# Editing an antibody against an Aeromicrobium EF-hand protein

The target is an EF-hand domain-containing protein from Aeromicrobium, possibly just one domain of it. The binder is an antibody Fv with two chains, VH and VL, each numbered sequentially rather than by an antibody scheme. All structures and outcomes here come from a model, not from experiments.

Target sequence: MAHLSDEHLKAAQAVVERVGAYQETAPDRDTAKELRDGMEEAGVALSDGDLATLVDAIDDRGVVDVAEVLG

Starting antibody: VH: EVQLVESGGGLVQPGRSLRLSCTTSGFNFSKRHMSWFRQAPGKGLEWVGFIKSKSYGGTAEYAAFVKGRFTISRDDSRSIAYLQMTSLKPEDTAVYYCSRISFLFRANDYWGQGTLVTVSS VL: DILMTQTPLSLSVTPGQPASISCKSSQSLLINNKFNMLYWYLQKPGQSPQLLIYEGSNRFSGVPERFSGSGSGTDFTLKIRRVEAEDVGVYYCMQSFQLPYTFGQGTKVEIK

Predicted structure:
Amino acid sequence: MAHLSDEHLKAAQAVVERVGAYQETAPDRDTAKELRDGMEEAGVALSDGDLATLVDAIDDRGVVDVAEVLG
Amino acid sequence: EVQLVESGGGLVQPGRSLRLSCTTSGFNFSKRHMSWFRQAPGKGLEWVGFIKSKSYGGTAEYAAFVKGRFTISRDDSRSIAYLQMTSLKPEDTAVYYCSRISFLFRANDYWGQGTLVTVSS
Amino acid sequence: DILMTQTPLSLSVTPGQPASISCKSSQSLLINNKFNMLYWYLQKPGQSPQLLIYEGSNRFSGVPERFSGSGSGTDFTLKIRRVEAEDVGVYYCMQSFQLPYTFGQGTKVEIK
């Protein structure tokens, strides 16, 4: 369950969009590491469970909607 | 606040070596990739290379013109990036800039003030 | 290597008037049909470069609203709605779509 404000959801979405898009051009990259580092830069705190859920969704589908995936 | 300060530039004869330092503060250096750029006097900007953070392998990439002569390295304990230049040529004369890479923006968001390297007899 | 072509290379502007700078790349900079790996930098006289626009159209933090970026793929434009004296310097576009990263030749903006 995501307890993110609208501001934090927007920031998280921006991170996911870039991590997912960049994965297509560098498939041997570590999605979990990039997602964690991007969220830290954006000031968004996600649980390990939420991060794992997003990593799986990004690895499966690329760019995803954070609110939908964690919803 | 985010600061990057290049040092180690100066006048050097062709064929000699010089090590530039990029001393940083105000951010977590160990998690950031770092870039080097240069600008010959009166000319445009040119990418020299970058080094990845150690969690991403710590490897470096270089522009073709400097590969084999320059080495980029990092000391995370001191928050310093280095550019080791060898076999310097007059065409390496430039102001050298370091810059950090933003994960969020995929861009070089902060730059140092630059350090001048002059390669001349 | 991706060639980046800026036009014009030099621009003289009366304060308060608009300025427009074109950047064209030799191949598309668009990834996943969504993000252009195109950036605009300003280098003021005697200073290091500073980031103005990332991903073709997004203003970096602290950049005045008079700056705007537009375009996609291979054709990009930087506009300054009303040029101010502090806007003088050399403007560069840069691509980070693939190595080696490359810049345009620069556009020098001066006040006349």
């Amino acid at each position: 369950m995501a307890h993110l404000s609208d501001e934090h959801l927007k920031a998280a979405q921006a991170v996911v969009e870039r991590v997912g898009a960049y994965q297509e051009t560098a498939p041997d990259r570590d999605t979990a590491k990039e997602l964690r580092d991007g969220m830290e830069e954006a000031g968004v705190a996600l649980s390990d469970g939420d991060l794992a859920t997003l990593v799986d969704a990004i690895d499966d589908r690329g760019v995803v909607d954070v609110a939908e995936v964690l919803g | 606040e985010v600061q990057l300060v290049e040092s180690g530039g100066g006048l050097v004869q062709p064929g000699r070596s010089l090590r530039l330092s990029c001393t940083t503060s105000g951010f977590n250096f160990s998690k950031r990739h770092m870039s080097w750029f240069r600008q010959a006097p009166g000319k445009g900007l040119e990418w020299v290379g970058f080094i990845k953070s150690k969690s991403y392998g710590g490897t470096a990439e270089y522009a073709a013109f400097v590969k084999g002569r320059f080495t980029i390295s990092r000391d995370d304990s001191r928050s310093i990036a280095y550019l080791q230049m060898t076999s310097l040529k007059p065409e390496d004369t430039a102001v050298y800039y370091c810059s950090r890479i933003s994960f969020l923006f995929r861009a070089n968001d902060y730059w140092g003030q630059g350090t001048l390297v002059t390669v001349s007899s | 290597d991706i060639l980046m072509t800026q036009t014009p290379l030099s621009l003289s502007v009366t304060p308060g008037q608009p300025a427009s700078i074109s950047c064209k790349s030799s191949q598309s900079l668009l990834i996943n049909n969504k993000f252009n790996m195109l950036y605009w930098y300003l280098q003021k006289p005697g200073q290091s470069p500073q980031l103005l626009i990332y991903e073709g159209s997004n203003r970096f933090s602290g950049v005045p609203e008079r700056f705007s970026g537009s375009g996609s793929g291979t054709d990009f434009t930087l506009k300054i709605r009303r040029v101010e004296a502090e806007d003088v310097g050399v403007y560069y576009c840069m691509q980070s779509f693939q190595l080696p990263y490359t810049f345009g030749q620069g556009t020098k903006v001066e006040i006349k």

The site spans two helical stretches of the target, A14 to T25 and K33 to E41, with R29 and D30 in the loop between. It is rich in acidic side chains, mixed with basic ones such as R18 and nonpolar ones such as V15 and A21. VL faces the first stretch, VH mostly faces the second, and CDR-H3 reaches both.

Each mutant is built on the best design so far, the reference, and compared with it.

## VH L104F and VL E55D

VH L104, in CDR-H3, packs against target V15 and E41, and its backbone hydrogen-bonds to R18 and E41. VL E55, in CDR-L2, forms a salt bridge with target R18. Do these edits do anything to binding?

Yes, they are predicted to weaken it, and the model cannot place the antibody reliably. Aspartate may be too short to reach R18, though the pair leaves the cause open.

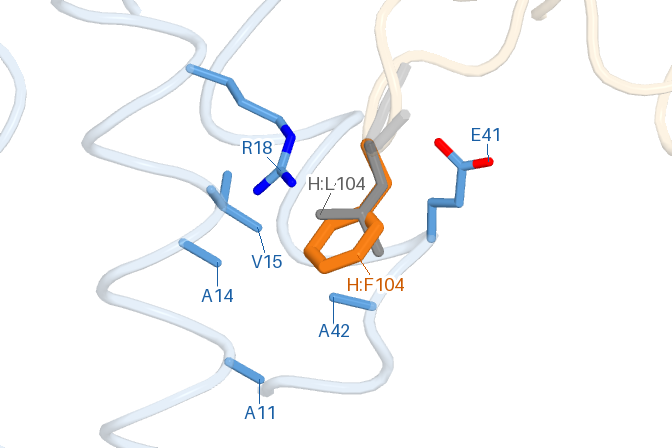
VH L104F near target V15, R18 and E41, with the old side chain gray, the new one orange and target residues blue. Dashes in these pictures mark polar contacts in a single prediction; the text follows the consensus of the predictions, so the two can differ.

## VH Y56L and VL M37L

VH Y56, in CDR-H2, lies against target K33 and E34, hydrogen-bonding to their backbone and to D37. VL M37, in CDR-L1, only grazes target Y22. Will two leucines let the antibody engage more strongly?

No, less strongly, the model predicts, and no dependable pose emerges. Leucine has neither tyrosine's flat ring nor its hydrogen-bonding group, a plausible cost, although M37L may contribute.

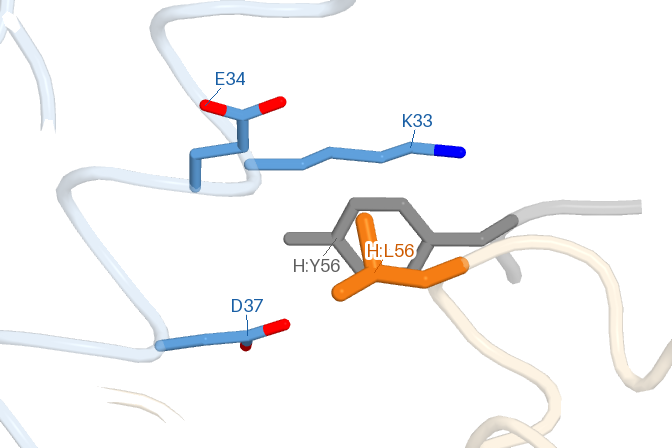
VH Y56L beside target K33, E34 and D37.

## VH S55G/Y56W

VH S55 hydrogen-bonds through its backbone to target K33, next to Y56 and its contacts with K33, E34 and D37. Does this mutant bind more tightly or more loosely than the reference?

Neither; it is predicted to bind about as well, so the reference stays. G55 keeps the backbone bond, which needs no side chain. W56 keeps the packing and the bond to D37 but loses those to the target backbone, while VH R106 no longer sits near target R29. Tryptophan seems able to do tyrosine's main job.

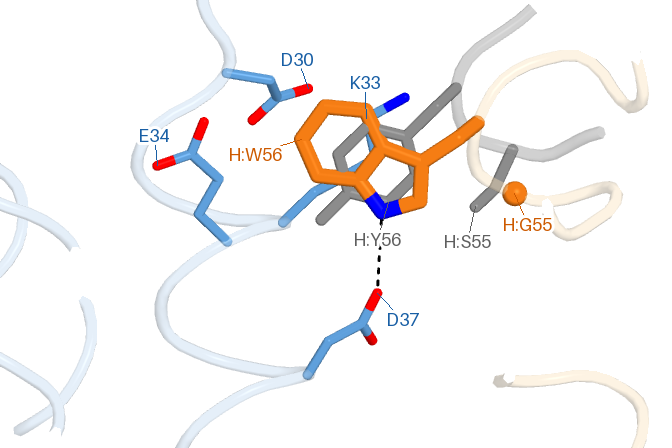
VH S55G/Y56W with target D30, K33, E34 and D37.

## VH S55Y/Y56Q

The same two residues, which hold target K33, E34 and D37, now become tyrosine and glutamine. How does this mutant's affinity compare?

Its predicted affinity falls short, and its placement is uncertain. Glutamine can hydrogen-bond but offers no ring for packing, and a tyrosine at 55 may crowd the helix.

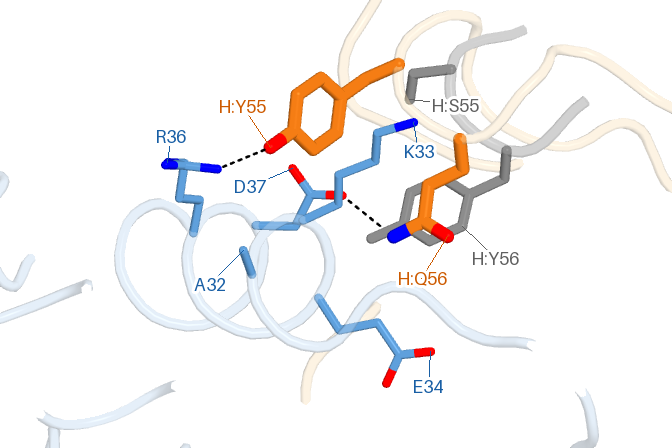
VH S55Y/Y56Q near target K33, E34, R36 and D37.

## VL N32G

VL N32, in CDR-L1, rests against target A21. Which direction does binding move when its side chain is removed?

Upward, by prediction, and this mutant becomes the reference. G32 only brushes target A21, E24 and T25, so the contacts don't explain the gain. Perhaps a smaller residue lets the loop settle more comfortably.

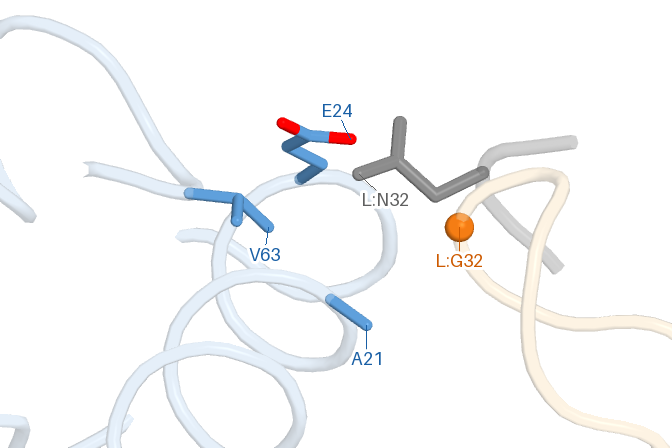
VL N32G beside target A21, E24 and V63.

## VL K34R

VL K34, also in CDR-L1, forms a salt bridge with target E17. Does arginine weaken or strengthen the association?

It does neither in the model, and K34 stays. R34 gives up the bridge and packs against target V63, while VL I31 loses its contact with A21. Either the new packing compensates or the bridge is worth little.

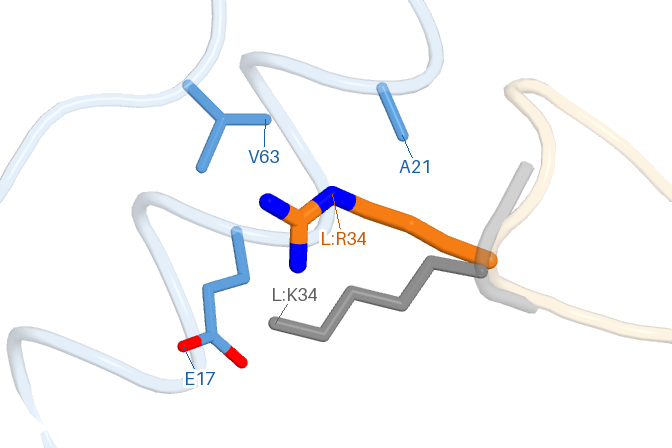
VL K34R with target E17, A21 and V63.

## VH L104K

In the current reference, VH L104 packs against target V15, R18 and E41, with a backbone hydrogen bond to E41. Does lysine here do anything to binding?

Yes, predicted binding weakens sharply, and the model finds no convincing pose. A positive charge might seem a good partner for E41, but it would also lie against nonpolar V15 and positive R18. This spot appears to need a hydrophobic side chain.

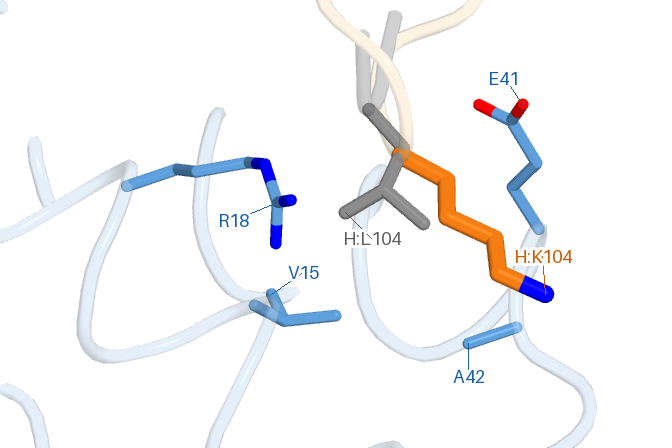
VH L104K among target V15, R18, E41 and A42.

## VL G32S/K34R

VL G32 lightly touches target A21, E24 and T25, and VL K34 pairs with E17. Will serine and arginine make the antibody engage more strongly?

No, about as strongly by prediction, so neither is kept. S32 packs against A21 and hydrogen-bonds to its backbone and to E24, while R34 again trades E17 for V63. Elsewhere, target E34 loses a backbone hydrogen bond with VH Y56 and a salt bridge with VH R106. The gains and losses may cancel.

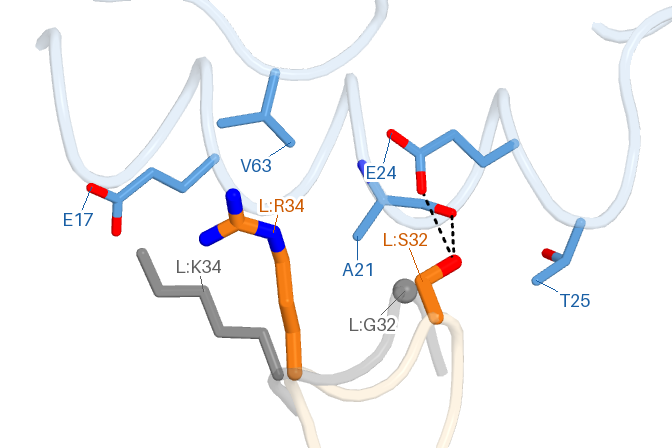
VL G32S/K34R near target E17, A21, E24, T25 and V63.

## VH S55Q and VL F35D

VH S55 has its backbone bond to target K33, and VL F35, in CDR-L1, lies across target E17, R18 and A21. Is binding tighter or looser with these edits?

Much looser, according to the model, which cannot settle on a pose. Aspartate removes a broad nonpolar surface and puts negative charge near E17. That is the likelier cause, but S55Q is not tested alone.

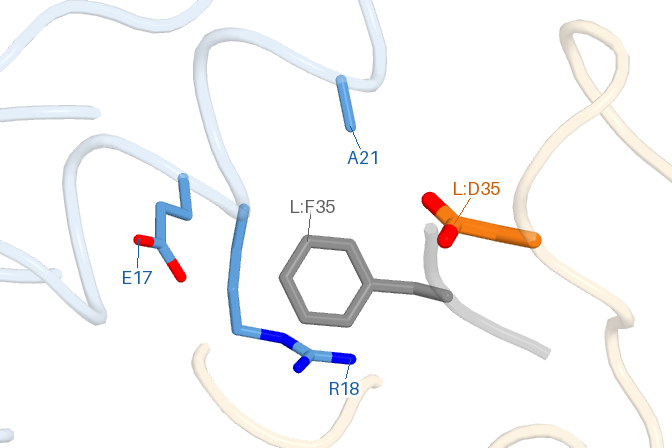
VL F35D facing target E17, R18 and A21.

## VH R106V

VH R106, in CDR-H3, packs against target Y22 and forms a salt bridge with E34, but sits near the like-charged R29. How does valine compare in affinity?

It falls short of the reference in the prediction. V106 still touches Y22 and avoids the repulsion, but the bridge is gone, as is VH Y56's bond to the E34 backbone. Holding E34 apparently outweighs the cost of being near R29.

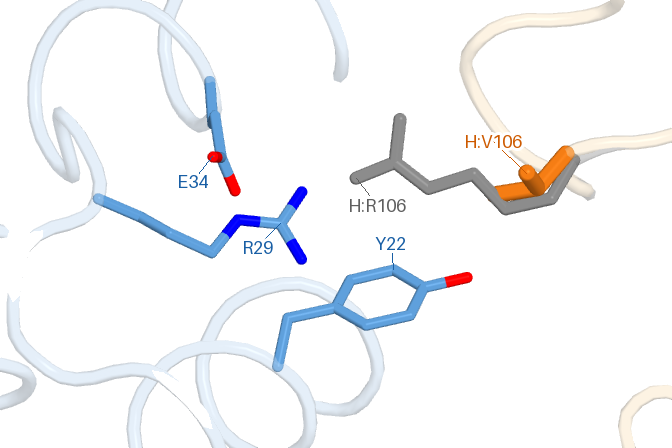
VH R106V with target Y22, R29 and E34.

## VH F103M/L104F

VH F103, in CDR-H3, packs against target E34, D37 and G38, and L104 against V15, R18 and E41. Both backbones hydrogen-bond to E41. Which way does binding move?

Upward in the model, giving a new reference. M103 keeps the D37 contact and its backbone bond, and F104 extends the packing to A14, although VH D109 ends up near the like-charged E41. The ring may fill the space between the helices better, but the two edits share the credit. Since F104 is acceptable here, suspicion for the first mutant's loss shifts toward VL E55D.

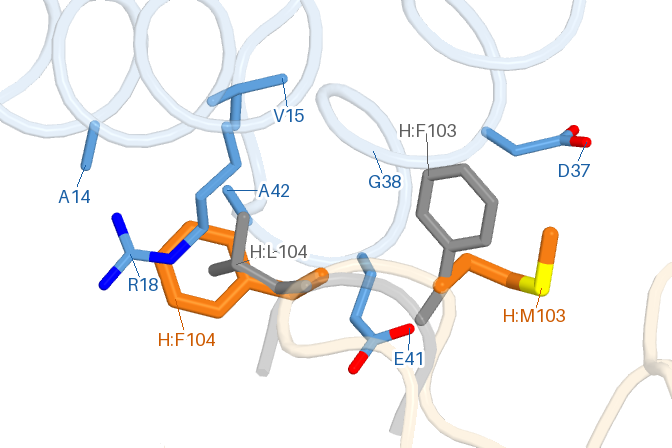
VH F103M/L104F against target A14, V15, R18, D37 and E41.

## VH Y56W

VH Y56 still packs against target K33 and E34, hydrogen-bonding to their backbone and to D37. Does tryptophan on its own weaken or strengthen the association?

It strengthens the predicted association and is carried forward. W56 drops the bonds to the backbone, keeps the one to D37 and spreads its packing to D30, while VH R32 gains packing against target E41. The larger ring probably helps by covering more surface. Its earlier neutral showing could reflect S55G or the different reference.

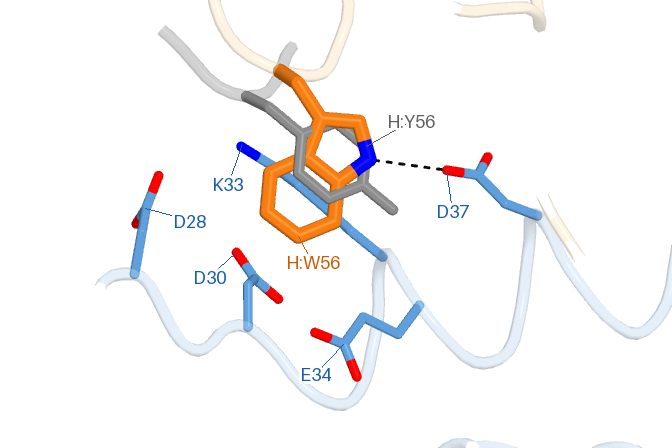
VH Y56W alongside target D30, K33, E34 and D37.

## VH R32M

VH R32, in CDR-H1, packs against target E41 and forms a salt bridge with it. Does methionine change binding at all?

Yes, it is predicted to weaken it greatly, leaving no trustworthy pose. Methionine is long and flexible but uncharged. With E41 enclosed by CDR-H3 and close to VH D109, a positive partner is probably essential.

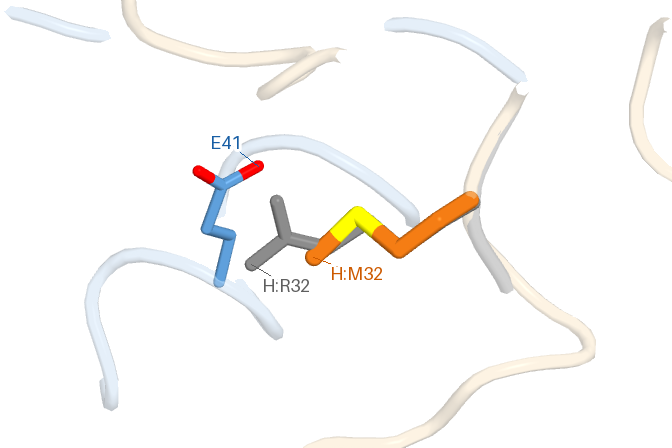
VH R32M next to target E41.

## VH F104I and VL F35L

VH F104 covers target A14, V15, R18 and E41, and VL F35 covers E17, R18 and A21. Will aliphatic replacements engage more strongly?

No, the modelled engagement is weaker. I104 loses A14 and its backbone bond to E41 while reaching G38 and A42, and L35 shifts from E17 to Y22. VH F105 now touches R18, but VL E55 stops packing against it, and VL K34 loses its bridge to E17. Rings may fit better around R18, though either edit could be responsible.

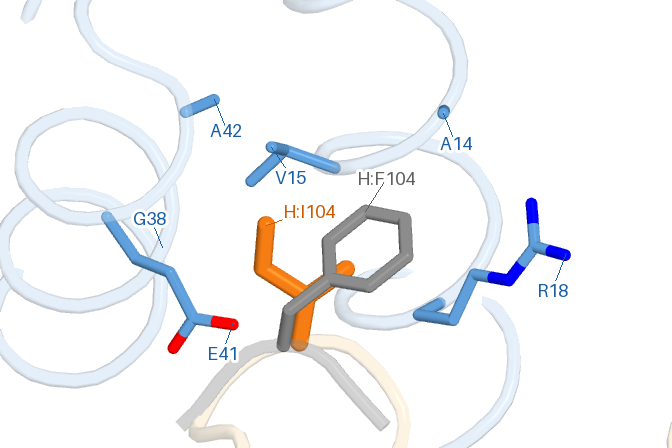
VH F104I among target A14, V15, R18, G38, E41 and A42.

## VL I31V/E55G

VL I31, in CDR-L1, packs against target A21, Y22 and T25, while VL E55 packs against R18 and pairs with its charge. Does this mutant bind more tightly or more loosely?

Far more loosely, the model suggests, with no clear docking position. Valine trims only a methyl group, whereas glycine removes the whole salt bridge. As with E55D, this points to R18 needing glutamate, without isolating it.

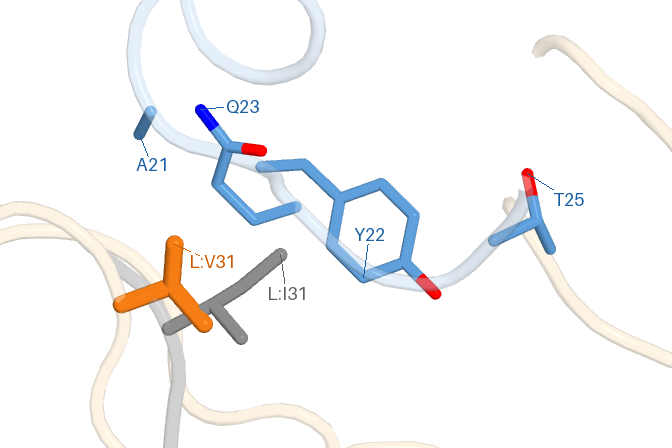
VL I31V near target A21, Y22 and T25.

## VH W56V and VL F35Y

VH W56 lies on target D30, K33 and E34 and hydrogen-bonds to D37. VL F35 lies on target E17, R18 and A21. How does the mutant compare with the reference?

Its predicted affinity falls far short, and the pose is unresolved. Valine can replace neither tryptophan's surface nor its hydrogen bond, which fits the other losses when 56 lacks a ring. The added hydroxyl at VL 35 may also fit poorly.

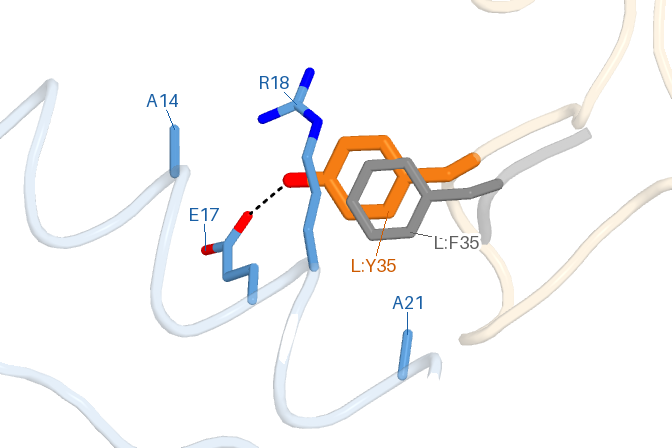
VL F35Y beside target A14, E17, R18 and A21.

## VH F29L/N108P

Neither VH F29, in CDR-H1, nor VH N108, in CDR-H3, touches the target consistently. Which direction does binding move?

Upward, as computed, and both edits join the reference. The new residues make no lasting target contact either, so the interface offers no direct explanation. Proline might stiffen CDR-H3, or leucine might adjust how CDR-H1 sits.

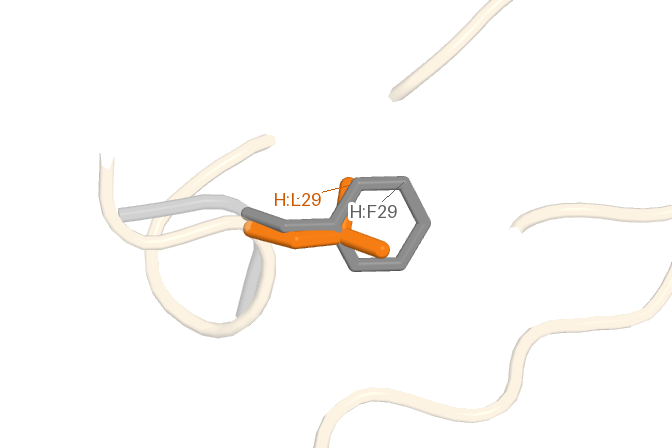
VH F29L, with no target residue close enough to be drawn.

## VH S102Y/F104D

VH S102, in CDR-H3, hydrogen-bonds to target E41, and VH F104 packs against A14, V15, R18 and E41. Do these edits weaken or strengthen the association?

They weaken it greatly in the prediction, and the antibody has no well-defined placement. Aspartate puts charge on a nonpolar patch and beside E41, while tyrosine may be too large for serine's spot. The reference stands.

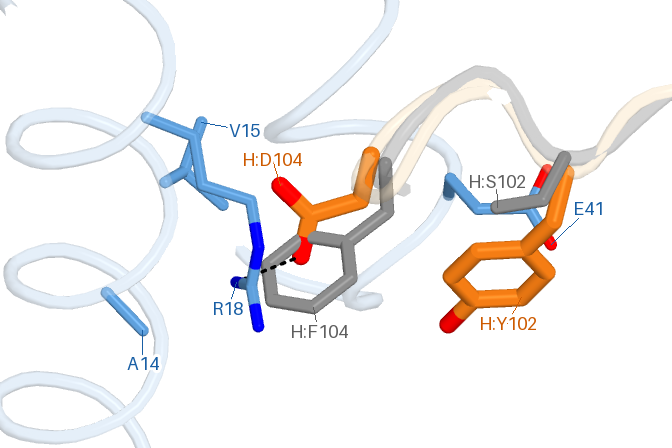
VH S102Y/F104D near target A14, V15, R18 and E41.

## The best design

The best design carries VH F29L/Y56W/F103M/L104F/N108P and VL N32G. It is predicted to bind far better than the starting antibody, and the model is confident in its interface.

Final sequences: VH: EVQLVESGGGLVQPGRSLRLSCTTSGFNLSKRHMSWFRQAPGKGLEWVGFIKSKSWGGTAEYAAFVKGRFTISRDDSRSIAYLQMTSLKPEDTAVYYCSRISMFFRAPDYWGQGTLVTVSS VL: DILMTQTPLSLSVTPGQPASISCKSSQSLLIGNKFNMLYWYLQKPGQSPQLLIYEGSNRFSGVPERFSGSGSGTDFTLKIRRVEAEDVGVYYCMQSFQLPYTFGQGTKVEIK

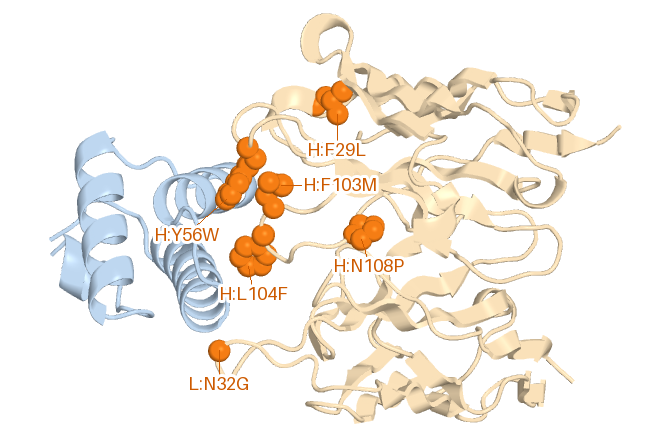
The whole final complex, with the target pale blue, the antibody pale orange and side chains that differ from the start as orange spheres.

## What this target wants

The predictions favor a binder that surrounds target E41, with arginine at VH 32, a small hydrogen-bonding residue at VH 102 and the backbone of VH 103 and 104. They favor a large hydrophobic side chain at VH 104, over target A14, V15 and R18, with phenylalanine next to M103 doing best. VH 56 suits an aromatic that can also hydrogen-bond to target D37, preferably tryptophan, and VH 106 suits an arginine reaching E34. VH K31 pairs with target E40 but is never varied.

On VL, the predictions favor phenylalanine at 35 and glutamate at 55, both against target R18, though that evidence comes from paired edits. VL 32 does well small, and VL 34 accepts lysine or arginine. Loop positions away from the target are also worth exploring.

The changes the model disfavors are putting charge at VH 104 or VL 35, removing the ring at VH 56, and taking away the charged partners of target E41, E34 and R18.